# Fitting a nanobody to a glutaredoxin domain

How does a protein hold on to a surface where acidic and basic side chains lie among exposed backbone and small hydrophobic patches? Covering a polar group displaces water, and that cost has to be repaid. Our target, a eukaryotic glutaredoxin domain-containing protein, poses this problem to a nanobody.

Target sequence: MSAAQTKTDSIIAENAVAVFSKSYCPYCKATKQLLNDLNAKYYSIELDQVDDGSAIQAYLKEKTNQGSVPNIFIGQKHVGGNSDLQAKNKKELEAQLKELNVIVA

Starting nanobody: EVQLVESGGGVVQPGGSLRLSCAASGSISKFNTMAWYRQAPGKQRELVALITRRGSTISADSVKGRFTISRVNAKDTVYLQMNSLRPEDTALYYCYMVQFRVVENLKYWGQGTLVTVSS

A model of the two together, with the target as the first chain:
Amino acid sequence: MSAAQTKTDSIIAENAVAVFSKSYCPYCKATKQLLNDLNAKYYSIELDQVDDGSAIQAYLKEKTNQGSVPNIFIGQKHVGGNSDLQAKNKKELEAQLKELNVIVA
Amino acid sequence: EVQLVESGGGVVQPGGSLRLSCAASGSISKFNTMAWYRQAPGKQRELVALITRRGSTISADSVKGRFTISRVNAKDTVYLQMNSLRPEDTALYYCYMVQFRVVENLKYWGQGTLVTVSS
């Protein structure tokens, strides 16, 4: 088992909202902006700023069939990228995040 | 505060089986992640298996097909069934649970139970 697989799976399991990101990516920034606008707590990792970022991204492609960033997980379920997040019903997304205890009511 | 107490460790021969238990002092239904980690001497602590509140499981490749994590909410207990044990499975095994919170997640560790697989 690779260290990148373990690290990726742990990030997904231990955080209600996990965003695998790159610091220069405008879609990643849009994802973070949406979450910030909802006052939602999230974990993000900038794959361009960590030594194992390429290995993590390769594993994510294998796991989810998505090689691109942002790669978003909510409640340990794969959401997809920024367009998938933006397409969600906002009231339903807020309710999900509140149930996961990442938004202050 | 929840306390986690592991049991079921011991000495076994290669190929043997053990069942580890992690008893919680409170309800485990609130935890979003429940897991077993292990640490062998001179090694980093590593994830062995985890189970989510919804019942999804993940196992390390080194134990896939041999170890199964499960839970019984009515008993507030998480289990690790270990089959086909190998000398490299020798380690201190820790129970770990996470509750998601707005500010900081709550993380609980057990004290560990020793598993020794000796030829």

All structures and outcomes here are model predictions, so experiments could tell a different story. Residues are numbered sequentially along each chain, without an antibody numbering scheme. Each step alters the working design, meaning the best binder so far.

## Asparagine 32 to leucine, asparagine 105 to threonine, lysine 107 to tyrosine

The binder's Asn32 and Lys107 graze target Gln76 and Glu14, respectively. Its Asn105, in CDR3, hydrogen-bonds to target Lys41 and the Glu14 backbone. What is the predicted effect on binding?

Negative, strongly so. No reliable pose emerges. Threonine may be too short to replace the amide, though any of these substitutions could be responsible.

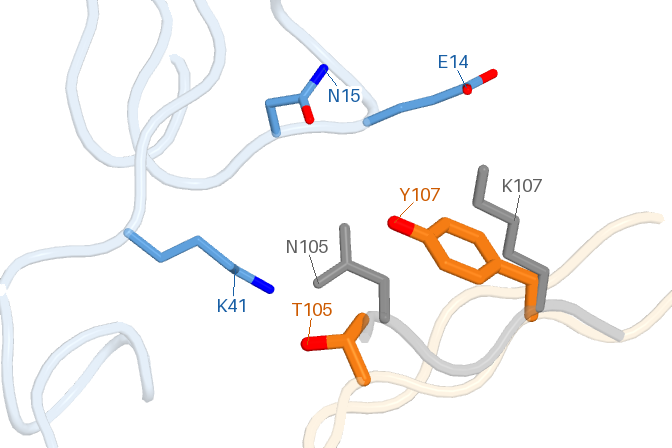
Asparagine 105 to threonine and lysine 107 to tyrosine, overlaid on the earlier pose near target Glu14 and Lys41, with old side chains gray, new ones orange and target residues blue. Each close-up shows one of several predicted models, with close polar atoms joined by dashes; only those that persist from model to model count as bonds in the text.

## Tyrosine 96 to glycine, phenylalanine 100 to leucine, valine 102 to methionine

Within CDR3, Tyr96 rests on target Glu14, Phe100 nestles among target Glu14, Asn15, Ala16 and Leu100, and Val102 pairs backbones with target Asn101. What happens to the computed favourability of binding?

It falls steeply, and the binder's placement becomes uncertain. Removing both rings plausibly sacrifices too much packing.

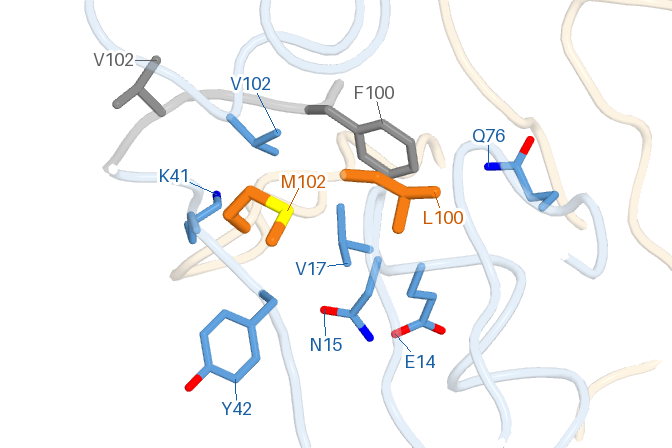
Phenylalanine 100 to leucine and valine 102 to methionine, overlaid on the earlier pose near target Glu14, Asn15 and Lys41.

## Asparagine 32 to lysine, tyrosine 96 to phenylalanine

Binder Asn32, in CDR1, hardly reaches target Gln76, while binder Tyr96 lies against target Glu14. Is predicted binding weaker or stronger?

Much weaker, with no dependable pose. One substitution adds a charge and the other removes a hydroxyl, but the contacts cannot tell us which matters.

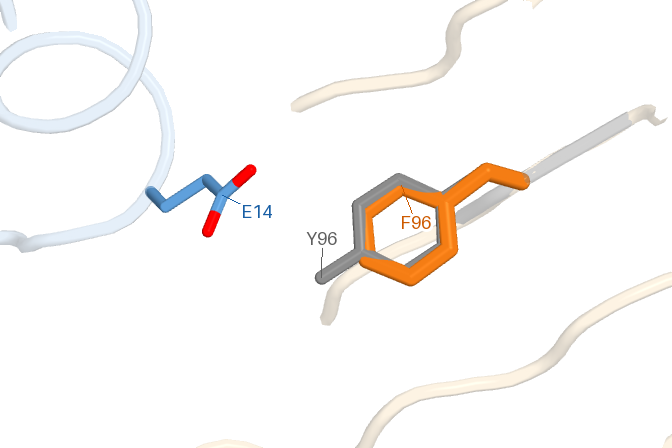
Tyrosine 96 to phenylalanine, overlaid on the earlier pose beside target Glu14.

## Asparagine 32 to tryptophan, threonine 33 to lysine, valine 103 to glutamine

Binder Thr33 sits on target Ala13 and hydrogen-bonds to its backbone. Binder Asn32 and Val103 only brush target Gln76 and Lys41, respectively. Which should bind more tightly, the variant or the working design?

The working design, by far. The variant finds no convincing pose, perhaps because bulky neighbours in CDR1 crowd the target helix.

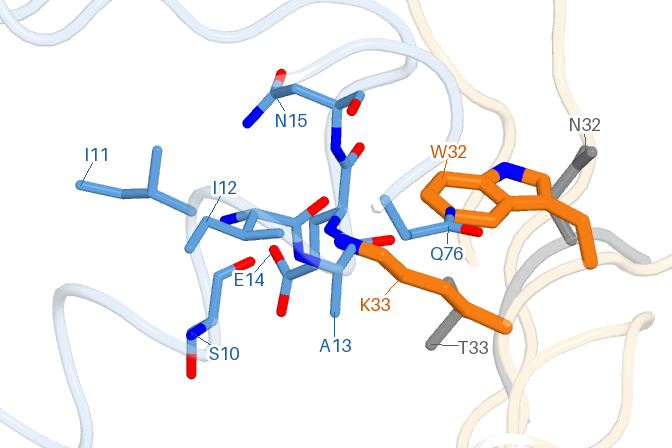
Asparagine 32 to tryptophan and threonine 33 to lysine, overlaid on the earlier pose near target Ala13 and Gln76.

## Arginine 54 to asparagine, tyrosine 96 to leucine

Binder Arg54, in CDR2, lies near the similarly charged target Lys77, and binder Tyr96 packs against target Glu14. Does this pair weaken or strengthen the modelled grip?

It strengthens it greatly, and both substitutions enter the working design. Binder Asn54 has no lasting contact, while Leu96 still covers target Glu14. Binder Thr52 loses its packing on target Gln76, but framework Glu46 and Leu47 meet target Met1 and Asp9, and the two chains' Val102 residues pack together. Relieved repulsion is a likely contributor, although leucine may also fit better.

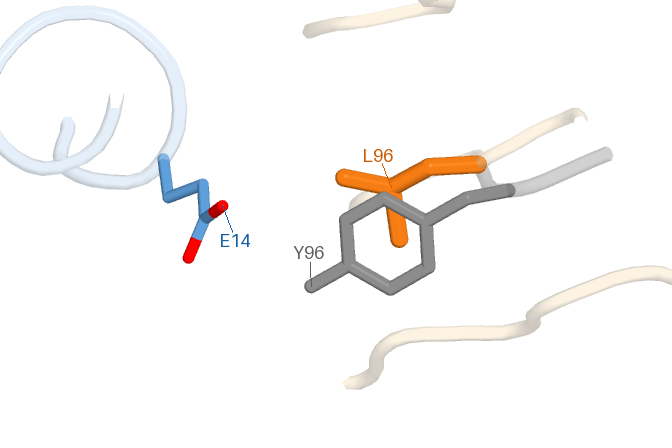
Tyrosine 96 to leucine beside target Glu14.

## Phenylalanine 31 to lysine, threonine 52 to phenylalanine, arginine 101 to asparagine

Binder Phe31 has no regular partner, Thr52 skims target Gln76, and Arg101 makes a backbone hydrogen bond with target Lys41. Is this variant predicted to be stickier?

No, far less sticky, and no pose is trustworthy. A ring at binder position 52 may lack room, but the old contacts offer little explanation.

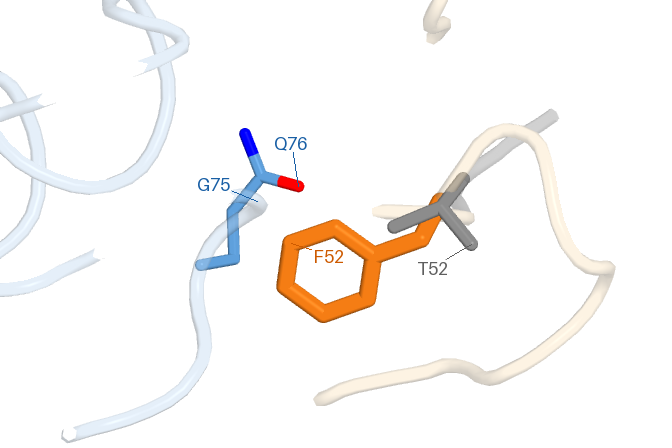
Threonine 52 to phenylalanine, overlaid on the earlier pose near target Gly75 and Gln76.

## Threonine 33 to glycine, phenylalanine 100 to arginine

Binder Thr33 now hydrogen-bonds to target Gln76 and the Ala13 backbone, while binder Phe100 occupies the patch around target Ala16 and Leu100. What is the expected effect on binding?

Sharply negative, with no settled pose. Glycine gives up the hydroxyl, and arginine probably suits that partly hydrophobic patch poorly.

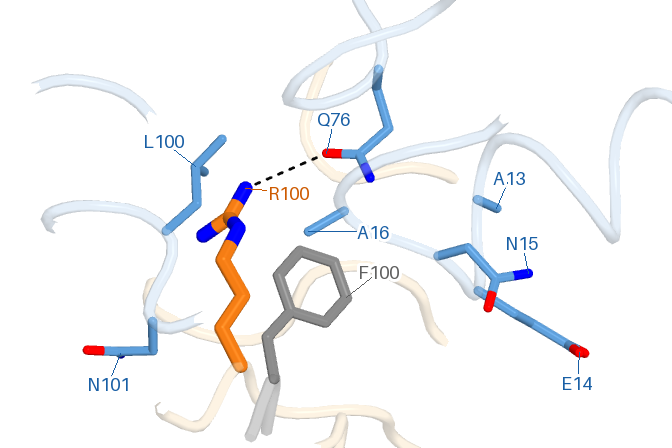
Phenylalanine 100 to arginine among target Glu14, Asn15, Ala16 and Leu100.

## Asparagine 32 to phenylalanine, phenylalanine 100 to lysine, lysine 107 to tyrosine

Binder Asn32 grazes target Leu100, against which binder Phe100 packs. Binder Lys107 now forms a salt bridge with target Glu14. How does the predicted favourability of binding respond?

It drops a long way, and the complex has no clear arrangement. Losing both the ring's packing and a charge pair could account for this.

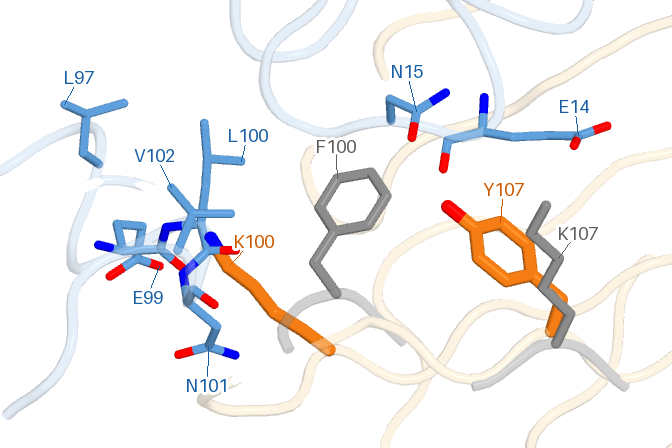
Phenylalanine 100 to lysine and lysine 107 to tyrosine, overlaid on the earlier pose near target Glu14 and Leu100.

## Threonine 33 to valine, serine 56 to aspartate, valine 103 to asparagine

Binder Thr33 hydrogen-bonds to target Ala13 and Gln76. Ser56, in CDR2, has no steady partner, and Val103 just reaches target Lys41. Weaker or stronger, by prediction?

Much stronger, so all three are carried forward. Binder Asp56 forms a salt bridge with target Lys77, Asn103 gains a backbone hydrogen bond with target Lys41, and Leu47 settles on target Ala13. Binder Val33 only brushes threonine's former partners. The new interactions apparently outweigh the lost hydrogen bonds, though we cannot divide the credit.

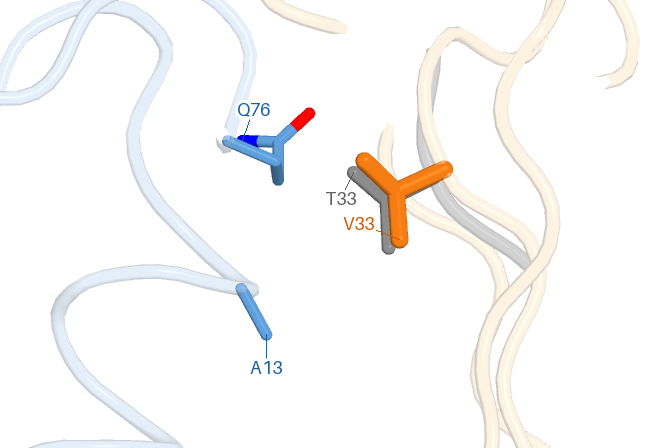
Threonine 33 to valine near target Ala13 and Gln76.

## Arginine 101 to histidine, asparagine 105 to histidine

Both binder residues hydrogen-bond with target Lys41, and Asn105 also engages the backbone of target Glu14. Which is computed to bind more tightly, the variant or the working design?

Neither; they look about equal, so the working design stays. Binder His101 grazes target Lys41 and Asn101, His105 packs on target Asn15 and Lys41, and Val33 leans on target Gln76. Packing may compensate for the missing hydrogen bonds.

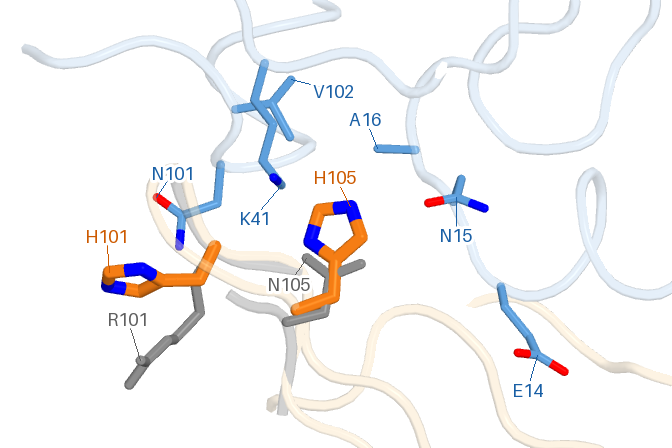
Arginine 101 to histidine and asparagine 105 to histidine near target Glu14, Asn15, Lys41 and Asn101.

## Valine 33 to isoleucine, valine 102 to leucine

Binder Val33 lightly touches target Ala13 and Gln76. Binder Val102 pairs backbones with target Asn101 and lies along target Val102, Ile103 and Val104. Do larger side chains loosen or tighten the predicted grip?

It is essentially unchanged, and neither is adopted. Binder Ile33 packs on target Gln76, and Leu102 keeps the hydrophobic contacts but loses the backbone bond. Binder Leu47 also leaves target Ala13. Gains and losses seem to cancel.

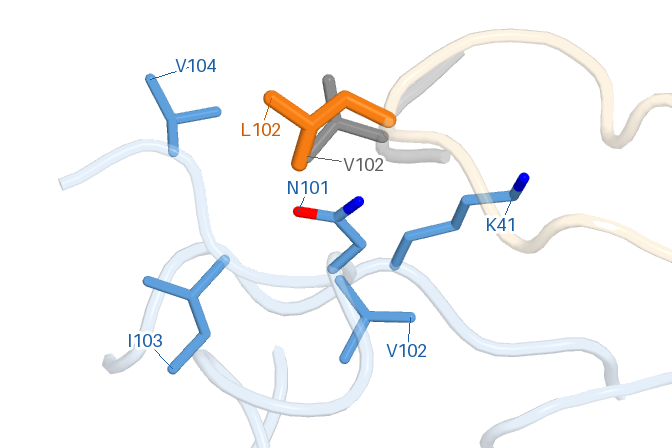
Valine 102 to leucine beside target Asn101, Val102, Ile103 and Val104.

## Valine 33 to asparagine, arginine 101 to leucine

Binder Val33 sits loosely by target Ala13 and Gln76, and Arg101 has its backbone bond with target Lys41. Does the modelled binder become stickier?

No, much less sticky. Binder Leu101 preserves that bond, and Asn33 adds one to target Gln76. Despite other new contacts, binder Leu47, Leu96 and Phe100 lose their packing on target Ala13, Glu14 and Leu100, respectively. The interface seems to shift into a poorer fit.

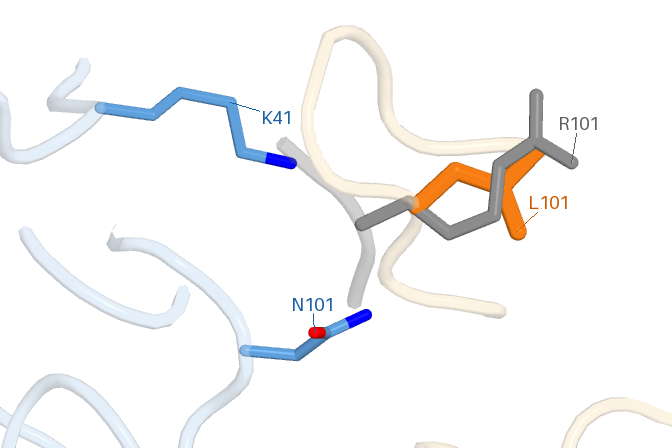
Arginine 101 to leucine near target Lys41 and Asn101.

## Asparagine 32 to tyrosine, arginine 53 to leucine, aspartate 56 to serine

Binder Asn32 and Arg53 both skim target Glu99, with Asn32 also near target Leu100. Binder Asp56 pairs with target Lys77. Is the predicted effect positive, negative or neutral?

Heavily negative. Binder Tyr32 hydrogen-bonds to the target Glu99 backbone and packs on target Leu100, but Leu53 has no stable contact and Ser56 merely grazes target Lys77. Binder Tyr37 also trades its hydrogen bond from target Glu14 to Ser10. The lost salt bridge and this rearrangement may both contribute.

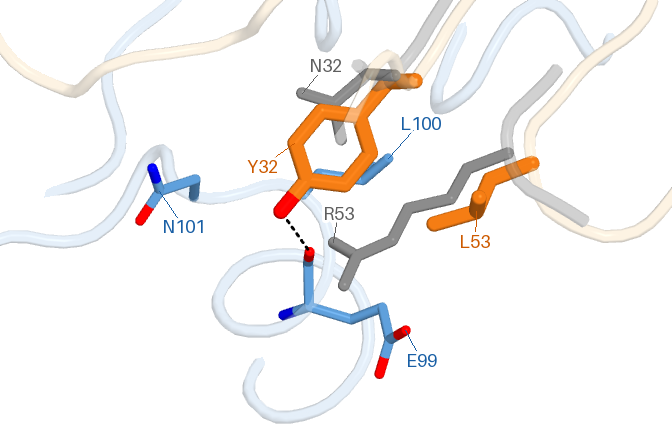
Asparagine 32 to tyrosine and arginine 53 to leucine near target Glu99, Leu100 and Asn101.

## Phenylalanine 100 to methionine, glutamate 104 to leucine, asparagine 105 to serine

Binder Phe100 spans target Glu14, Asn15, Ala16 and Leu100. Binder Glu104 brushes target Lys41, and Asn105 links target Glu14 and Lys41. Does binding become more or less favourable in the prediction?

Far less. Binder Met100 still packs on target Asn15 and Ala16 but misses Glu14 and Leu100. Binder Ser105 loses the hydrogen bonds, Leu104 remains peripheral, and neighbouring CDR3 contacts slip. The smaller side chains probably cover too little surface.

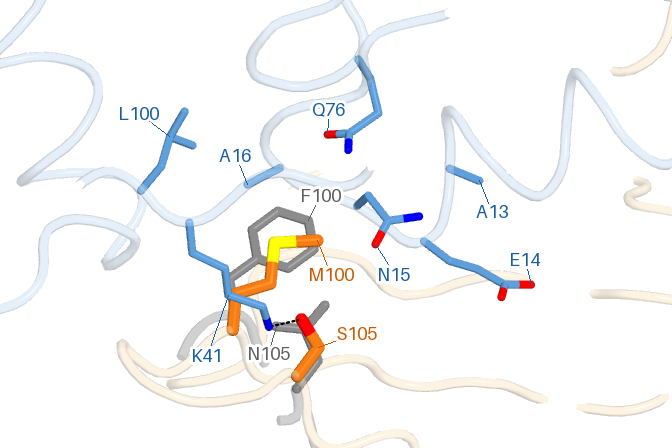
Phenylalanine 100 to methionine and asparagine 105 to serine near target Glu14, Ala16, Lys41 and Leu100.

## Aspartate 56 to leucine, leucine 96 to glycine

Binder Asp56 holds target Lys77, while Leu96 covers target Glu14. Should we expect weaker or stronger binding?

Far weaker, without a credible pose. Leucine cannot form the salt bridge and glycine has no side chain to pack, so separate footholds probably vanish together.

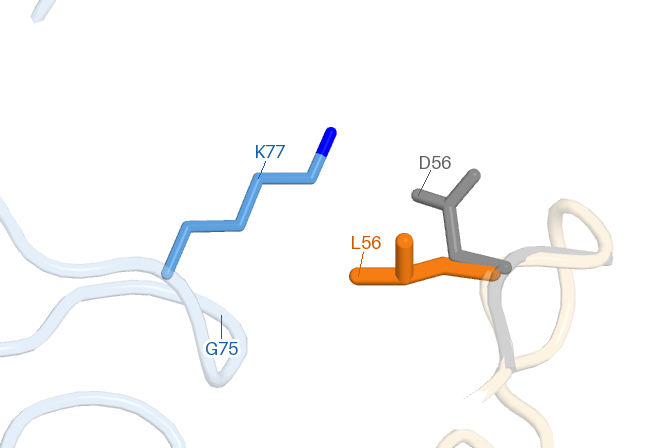
Aspartate 56 to leucine, overlaid on the earlier pose near target Gly75 and Lys77.

## Phenylalanine 100 to leucine, valine 102 to tryptophan, asparagine 103 to isoleucine

Binder Phe100 fills the patch by target Ala16, Val102 lies along the target's C-terminal tail, and Asn103 has a backbone bond with target Lys41. Which is predicted to bind more tightly, the variant or the working design?

The working design, by a wide margin; the variant cannot be placed reliably. Leucine may underfill one site while tryptophan crowds the next.

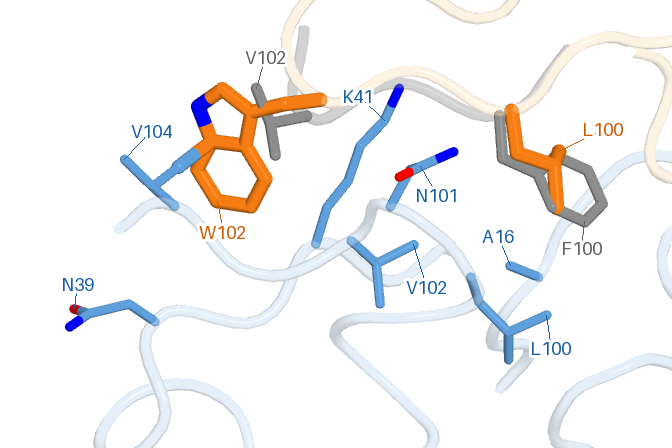
Phenylalanine 100 to leucine and valine 102 to tryptophan, overlaid on the earlier pose near target Ala16, Lys41, Leu100 and Val102.

## What does this target want?

The best design overall carries Val33, Asn54, Asp56, Leu96 and Asn103. It is predicted to bind far better than the starting nanobody, with a confidently modelled interface.

Final sequence: EVQLVESGGGVVQPGGSLRLSCAASGSISKFNVMAWYRQAPGKQRELVALITRNGDTISADSVKGRFTISRVNAKDTVYLQMNSLRPEDTALYYCLMVQFRVNENLKYWGQGTLVTVSS

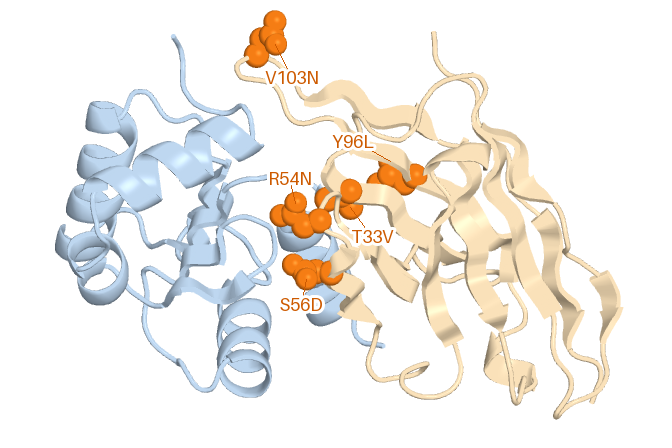
The final complex, with the target pale blue, the binder pale orange and side chains that differ from the start as orange spheres.

Because the substitutions come in groups, preferences at single positions remain inferences. The predictions favor a CDR3 with phenylalanine at 100, against target Ala16 and Leu100, and a modest aliphatic residue at 102, along the target's tail. Target Glu14 is surrounded by binder Tyr37, Leu96, Asn105 and Lys107, which supply hydrogen bonds, packing and an opposite charge. Target Lys41 hydrogen-bonds with binder residues 101, 103 and 105, although histidines at 101 and 105 are tolerated together.

Facing target Lys77, the predictions favor an acid at binder position 56 and a neutral residue at 54. Binder Leu47, Leu50 and Ile58 pack around target Ala13 and Gln76, with a small branched side chain nearby at 33. They argue against replacing binder Phe100, cutting positions 33 or 96 down to glycine, adding bulk at 32, or placing positive charge beside target Lys77.